The starting design is a 125-residue nanobody (VHH) against a chitinase from Vibrionaceae, possibly a single domain of that enzyme. It sits with CDR3 running along a target strand, while CDR1 and CDR2 rest on a neighboring helix. All structures and outcomes here are computed, and none has been tested by experiment.

Target sequence: MDNMFAMTYDFLGGWGAQTGHLTNLHATKRSWWGQGADVFIEQMIDLGVPAEKLVLGAAYYGRGWEGTKDFDGKLPTGSLVSDKGASFGTDIEEPGYFMYWDLKRNYTSEQGYQYGYDEASEAPFLWHPKKQIYITFEDKRSVKAKTEWAKEKGLAGVFTWELSGDVDGEMTEVIHQTINN

Starting design: QVQLVESGGGVVQPGRSLRLSCAASGSISSLFYVGWYRQAPGKQRELVASILVSVGRTNYADSVKGRFTISRDNSKNTMYLQMNSLKPEDTAVYYCYADKLGQIIYFRDRENAYWGQGTQVTVSS

Modelled complex:
Amino acid sequence: MDNMFAMTYDFLGGWGAQTGHLTNLHATKRSWWGQGADVFIEQMIDLGVPAEKLVLGAAYYGRGWEGTKDFDGKLPTGSLVSDKGASFGTDIEEPGYFMYWDLKRNYTSEQGYQYGYDEASEAPFLWHPKKQIYITFEDKRSVKAKTEWAKEKGLAGVFTWELSGDVDGEMTEVIHQTINN
Amino acid sequence: QVQLVESGGGVVQPGRSLRLSCAASGSISSLFYVGWYRQAPGKQRELVASILVSVGRTNYADSVKGRFTISRDNSKNTMYLQMNSLKPEDTAVYYCYADKLGQIIYFRDRENAYWGQGTQVTVSS
Repeated sequence: MDNMFAMTYDFLGGWGAQTGHLTNLHATKRSWWGQGADVFIEQMIDLGVPAEKLVLGAAYYGRGWEGTKDFDGKLPTGSLVSDKGASFGTDIEEPGYFMYWDLKRNYTSEQGYQYGYDEASEAPFLWHPKKQIYITFEDKRSVKAKTEWAKEKGLAGVFTWELSGDVDGEMTEVIHQTINN
Repeated sequence: QVQLVESGGGVVQPGRSLRLSCAASGSISSLFYVGWYRQAPGKQRELVASILVSVGRTNYADSVKGRFTISRDNSKNTMYLQMNSLKPEDTAVYYCYADKLGQIIYFRDRENAYWGQGTQVTVSS
């Protein structure tokens, strides 16, 4: 049997009004429909796929919403209701899609974006309360957690969608470093 | 296509040094990672040291930090592993490798890398 590539990303995006985690490792109460990479992989194993044939997906991108509602102005601790998926992105022809390099360089605290990390889910996000923008993505911390989990679970490896999101190589490097520790 | 040929292995006493060389038939500057793995008898192959080609950043296994140095000479299309203060537990076959694709990273790296034939390093106890 050839290796199976588990596309453990795109759990949520701008096609729905509620924000949430695109590619979280662990399913939690705050996951849309109980989705998480761990649950996805466990379901494939329960269907008879050997763990050593599964390759876990990592997202070298994010997805975003605009018009997010926040009645108290505090950093969100869960999903927000939004007007729509973001009408902008890394490529003007693919709105609401943000390559990792773009998020790292252009969606900074100096630009008014607040970084948050949901530790239970192992999922990062960016929130701009003034512009009403929310972005779910993957970063070095979450990719490290995914790689550690996949290695301990006996999976075959990690794959990415997709390399051009990581122009500086830092996401890929974290995966390499993690498998060697 | 990249072909890798190791040299410089041998038998040495503890505390001595060896320098391994890896000559490539293709350009190492066009690869993602280049580096060295080793495999002792009855053990799994483990990473020793690597270079992220694009920026030249190096990485080392904890067991060799401070003792081993990886480097490259692009003009000779060659990379090196300087191994100082050798210990009996460094005894292994040392393999040069070059990662040609970073999109899929297997925990047991097989199809996405070029591998050399291996060179034996034996540190007599």

Numbering is sequential along each chain and follows no antibody scheme. In CDR3, Q103, I105 and F107 make backbone hydrogen bonds with target T160, V158 and A156, respectively. On the helix, binder F32 touches T172, Y33 lies against E173 and H176, and R57 forms a salt bridge with E173. Each variant is compared with the reference, the best design up to that point.

The first variant combines I105V, Y106F and F107G in CDR3 and scores far below the starting design. It cannot be placed reliably on the target. In the reference, I105 touches target I175 and H176, Y106 hydrogen-bonds to N3, and F107 lies among A150, K151, L155, V158 and I179. Glycine would vacate that largely hydrophobic site and loosen the backbone, but the three edits cannot be judged separately.

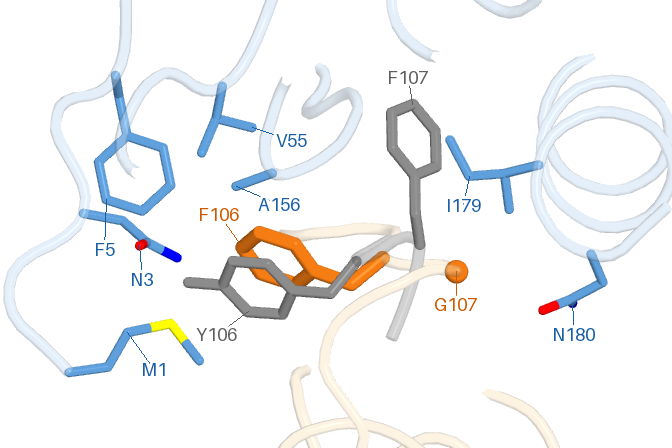
Y106F and F107G near target N3, F5, A156 and I179, with old side chains gray, new ones orange and target residues blue. In every panel, a dashed line is a polar contact in that particular model; only those that persist from model to model count as bonds in the text.

D99Y, also in CDR3, has a positive predicted effect. The aspartate only grazes target H176, whereas tyrosine rests against it, plausibly because a ring offers histidine a broader surface. Binder Y97 gains a hydrogen bond to H176 and L101 reaches L163, although Q103 loses its backbone bond to T160. This variant becomes the reference.

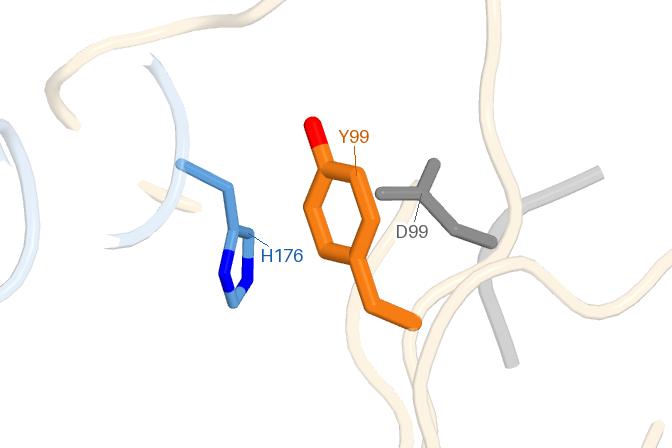
D99Y beside target H176.

With I105V alone, predicted affinity decreases. Valine keeps the backbone bond to target V158 and the contact with I175, but no longer reaches I179. Binder Q103 regains its bond to T160 without making up the difference. The extra carbon of isoleucine seems useful against these hydrophobic helix residues, and I105 stays.

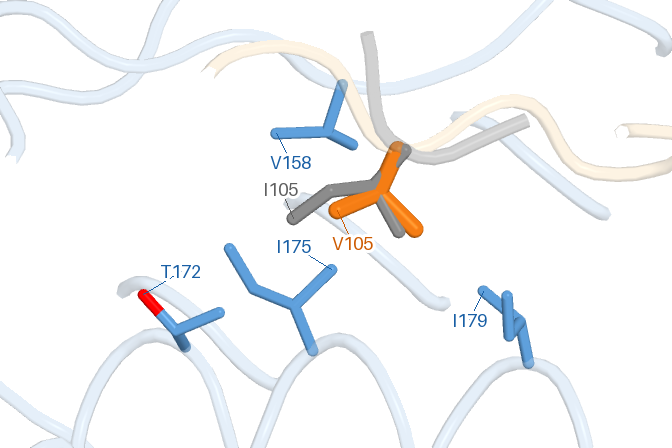
I105V with target V158, T172, I175 and I179.

Together, R57K, Y97H and Y106M score below the reference. No dependable binding mode emerges. The original side chains all make polar contacts: R57 with target E173 and the D168 backbone, Y97 with H176, and Y106 with N3. Lysine keeps the charge but has fewer hydrogen-bond donors, histidine is shorter than tyrosine, and methionine has no hydroxyl. Any of these could matter, and none is kept.

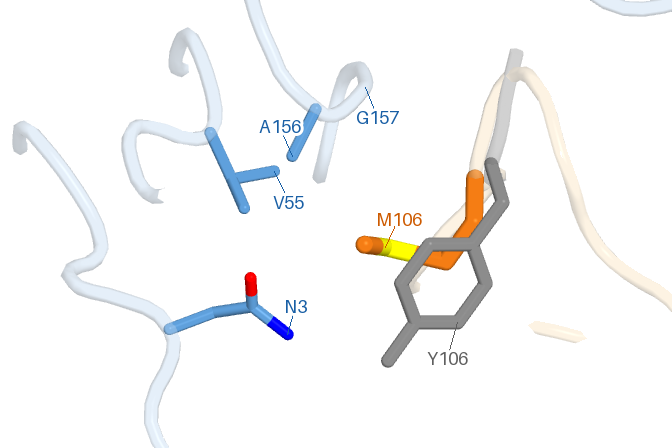
Y106M near target N3, V55, A156 and G157.

L101W in CDR3 is expected to reduce affinity sharply. Leucine fits against target L163 and T172, while the tryptophan variant has no trustworthy placement. A rigid double ring is probably too bulky for that spot, so leucine remains.

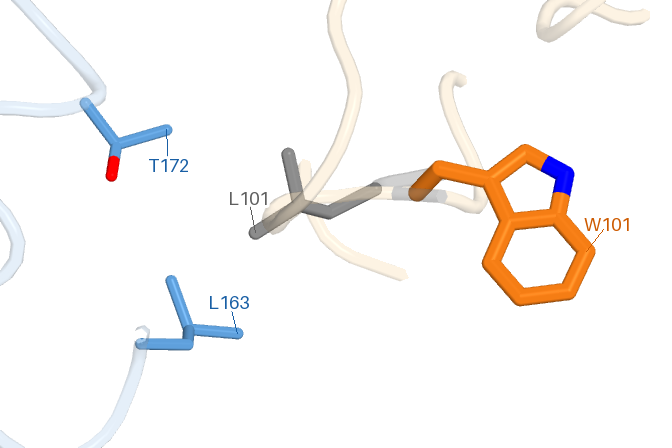
L101W with target L163 and T172.

The modelled interaction gets weaker with Y99H. The reference tyrosine leans on target H176, and with histidine the complex becomes uncertain. Since aspartate also does less well here, the position appears to favor a larger, less polar side chain. Y99 is retained.

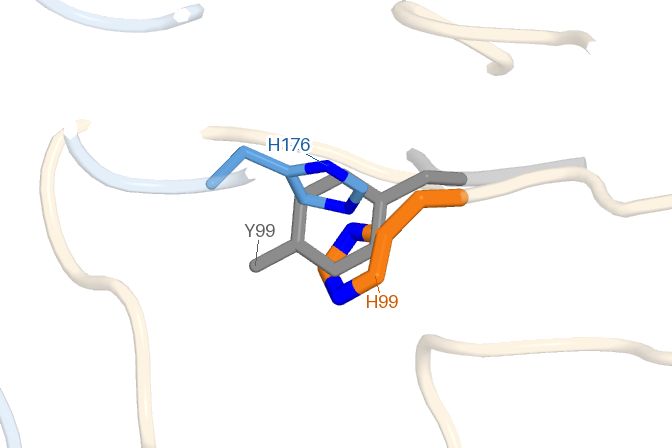
Y99H next to target H176.

For R57H in CDR2, the predicted effect is strongly negative. Arginine spans target E173 and the backbone of D168 in an acidic patch, and the variant yields no reliable pose. Histidine is shorter and mostly uncharged at neutral pH, so it likely cannot serve either partner as well. The reference stands.

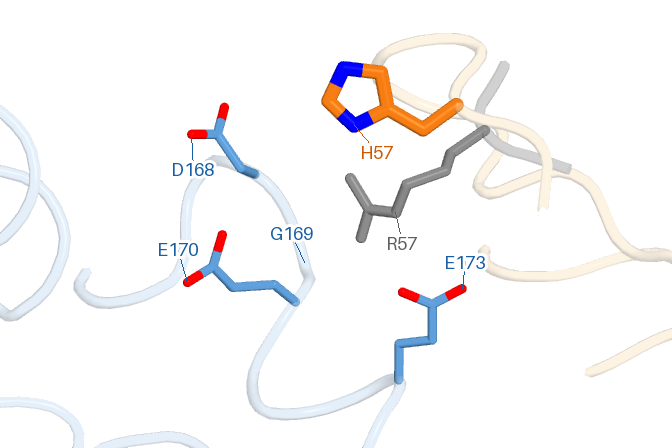
R57H facing target D168, G169, E170 and E173.

L52W, also in CDR2, scores far below the reference. Leucine touches target G169, in the loop leading into the helix, and with tryptophan the binder's position is unresolved. Glycine lets a partner come close to the backbone, which may leave little room for a large ring. The edit is dropped.

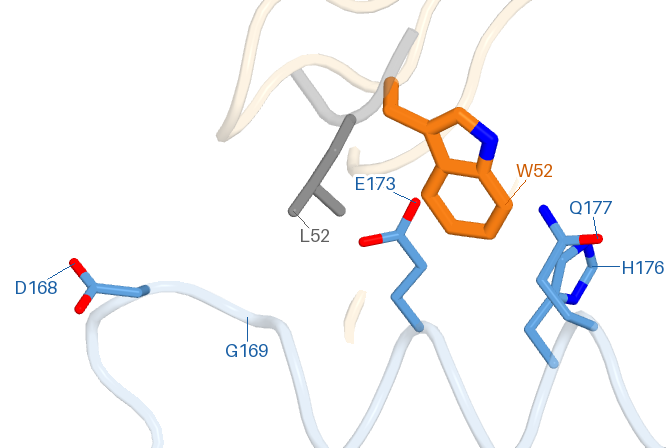
L52W near target D168, G169, E173, H176 and Q177.

Predicted affinity falls steeply with Y33D in CDR1. The tyrosine covers target E173 and H176 and hydrogen-bonds to Q177, whereas the variant finds no convincing fit. Aspartate removes the ring and brings a negative charge near E173, either of which could be costly. It is not adopted.

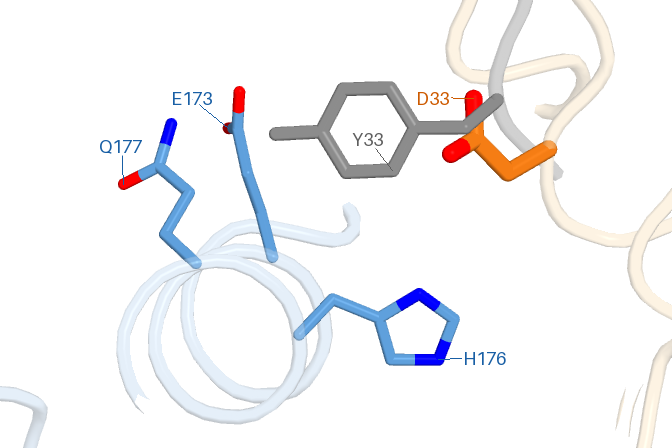
Y33D with target E173, H176 and Q177.

L101F is expected to reduce affinity. Phenylalanine keeps the contact with target T172 but trades L163 for H176. Elsewhere, binder Q103 gains bonds to T160, while L52 leaves G169 and the hydrogen bonds from R57 to D168 and from Y97 to H176 disappear. The ring seems to shift the binder's seating, in line with the poor showing of tryptophan, and L101 stays.

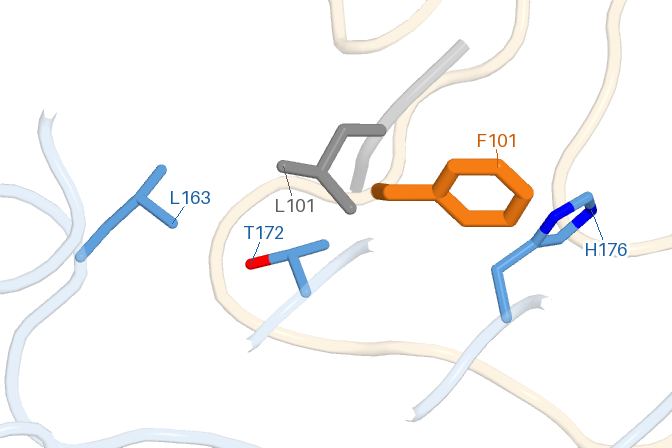
L101F among target L163, T172 and H176.

Y33H makes the modelled interaction much weaker. The tyrosine's contacts with target E173, H176 and Q177 give way to an uncertain complex. Histidine is aromatic and adds no negative charge, so the likelier problem is that it is too small or too polar to cover this helix face. The reference is unchanged.

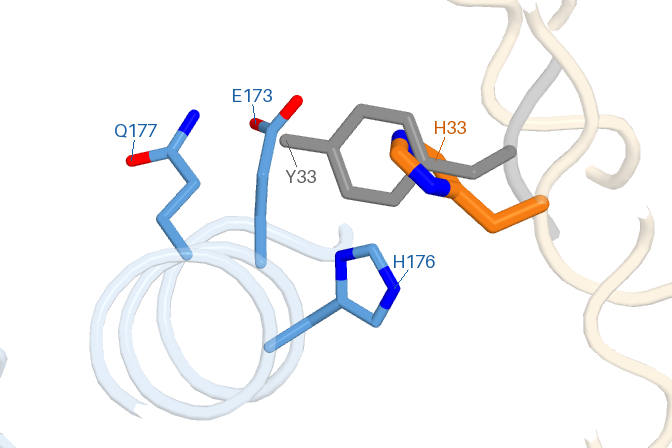
Y33H against target E173, H176 and Q177.

The predicted effect of Y106W is negative. Tyrosine hydrogen-bonds to target N3, while tryptophan spreads over N3, V55 and A156 without that bond. Other contacts rearrange: binder F32 moves from E173 to G169, L101 loses T172 and Q103 loses F5. The larger ring may gain local contact at the expense of the overall fit, and it is set aside.

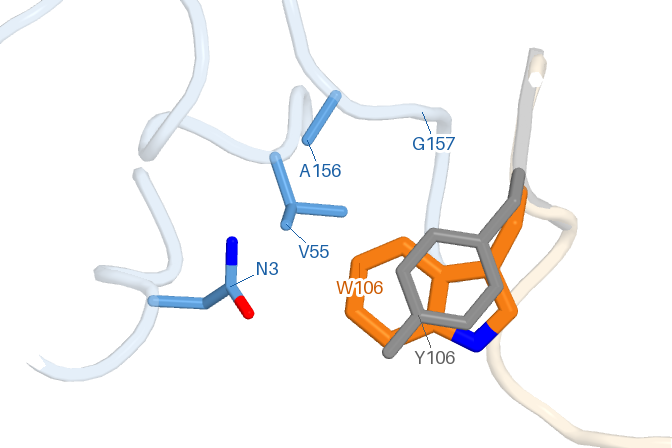
Y106W with target N3, V55, A156 and G157.

A variant carrying Y33W, I104V and F107I scores above the reference. W33 still covers target E173 and H176 but lacks the hydrogen bond to Q177. V104 keeps F5 and V55 and gives up N3. I107 retains the backbone bond to A156 and contacts with A150, K151, G157 and I179, while losing T147, L155 and V158.

These losses do not explain the gain, and no single edit can be credited. A broader ring may suit the helix, and the β-branched residues at 104 and 107 are compatible with an extended backbone. All three edits enter the reference.

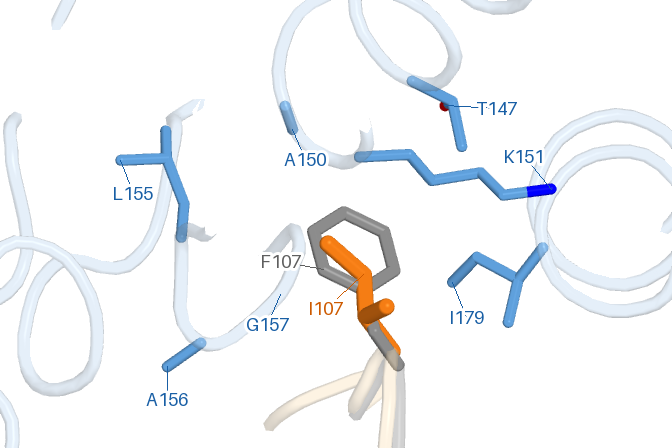
F107I among target T147, A150, K151, L155, A156, G157 and I179.

Combining Y97S, I107S and R108Y in CDR3 greatly decreases predicted affinity. The binder has no credible placement. In the reference, Y97 hydrogen-bonds to target H176 and N180, I107 occupies the site between A150 and I179, and R108 bonds to the backbone of G154 and L155. The serines are small and polar, and tyrosine lacks arginine's set of donors. The cost cannot be apportioned, and all three edits are discarded.

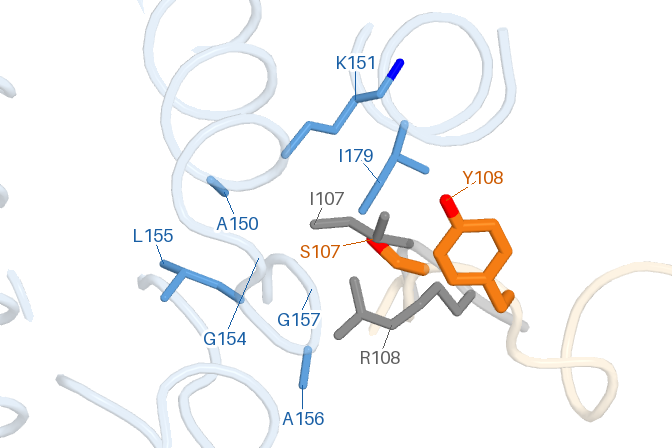
I107S and R108Y near target A150, K151, G154, L155, A156 and I179.

R57I is expected to reduce affinity greatly. Its pose is too uncertain to interpret, but an isoleucine side chain can form neither arginine's salt bridge to target E173 nor its hydrogen bond to the D168 backbone. A hydrocarbon appears ill suited to this acidic surface, so arginine remains.

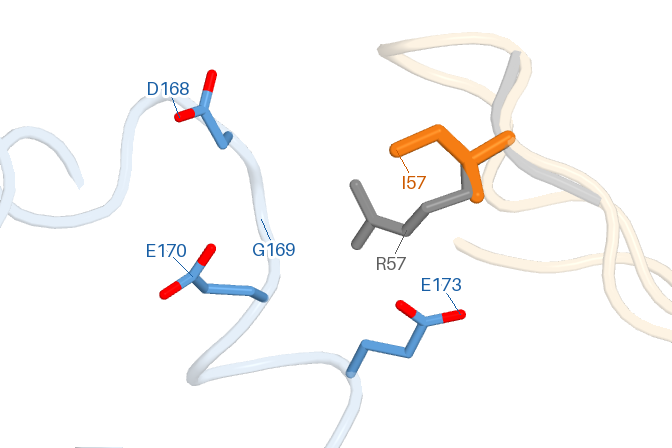
R57I, laid onto the earlier design's pose, with target D168, G169, E170 and E173.

R57N likewise scores far below the reference, again without a well-defined complex. Asparagine can donate hydrogen bonds, but it is short and neutral. Polarity alone seems insufficient to replace arginine's links to target D168 and E173, and the edit is not carried forward.

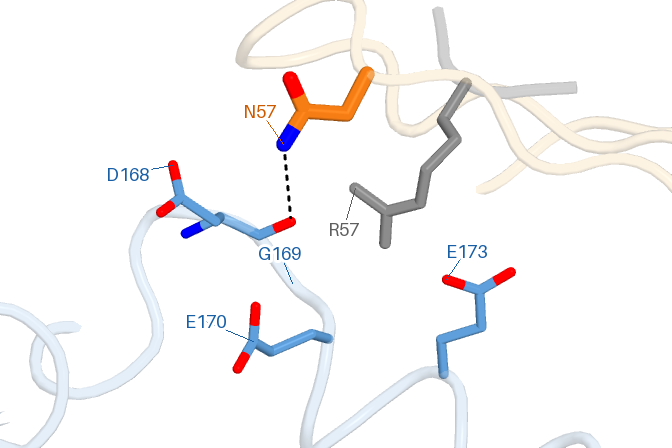
R57N beside target D168, G169, E170 and E173.

With Y106F on its own, the modelled interaction gets stronger. Removing the hydroxyl ends the hydrogen bond to target N3, while the ring stays against A156 and binder W33 gains contact with Q177. The N3 bond therefore looks dispensable, which suggests that tryptophan's problem here is bulk. The contacts do not fully account for the gain. This variant becomes the reference.

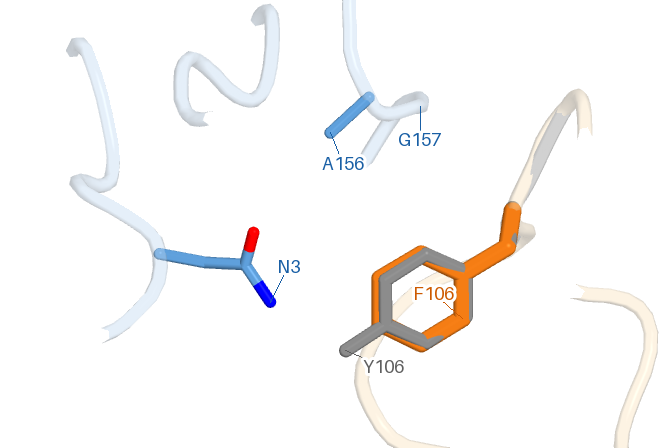
Y106F with target N3, A156 and G157.

The best design overall carries Y33W, D99Y, I104V, Y106F and F107I. It scores far above the starting design, and its interface is predicted with confidence.

Final design: QVQLVESGGGVVQPGRSLRLSCAASGSISSLFWVGWYRQAPGKQRELVASILVSVGRTNYADSVKGRFTISRDNSKNTMYLQMNSLKPEDTAVYYCYAYKLGQVIFIRDRENAYWGQGTQVTVSS

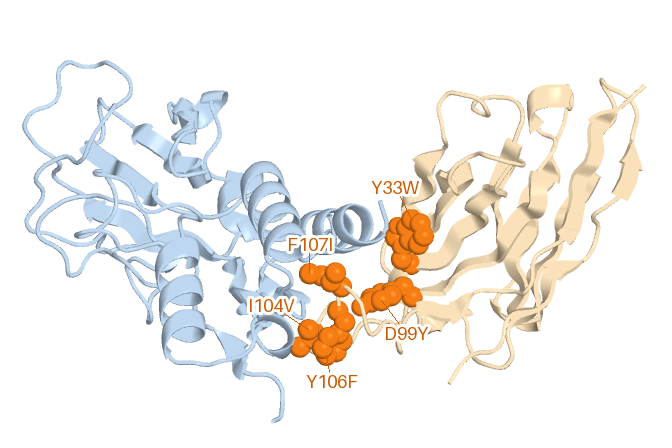
The whole final complex, with the target pale blue, the binder pale orange and side chains that differ from the start as orange spheres.

The predictions favor a binder that holds both the target's strand and the adjacent helix. Along the strand, binder positions 105 and 107 make backbone bonds to V158 and A156 and present hydrophobic side chains. Isoleucine does better than valine at 105, where it reaches I175 and I179. Isoleucine at 107 and valine at 104, over target F5 and V55, are supported only as part of a combined edit. Phenylalanine is preferred at 106.

On the helix, the predictions favor large aromatics around target H176: tryptophan or tyrosine at binder position 33 and tyrosine at 99. They also favor arginine at 57 for target E173 and the D168 backbone, and leucine at 52 and 101. Binder Y97 and R108 add hydrogen bonds, though neither is tested alone.

The choices to avoid, by the same predictions, are tryptophan at 52, 101 or 106, phenylalanine at 101, aspartate or histidine at 33 or 99, and shorter neutral residues at 57. Glycine and serine at 107 are also suspect, although each appears only alongside other edits. A close fit seems to matter more to this target than extra contact, since both the N3 hydrogen bond and the backbone bond to T160 are given up in variants with higher predicted affinity.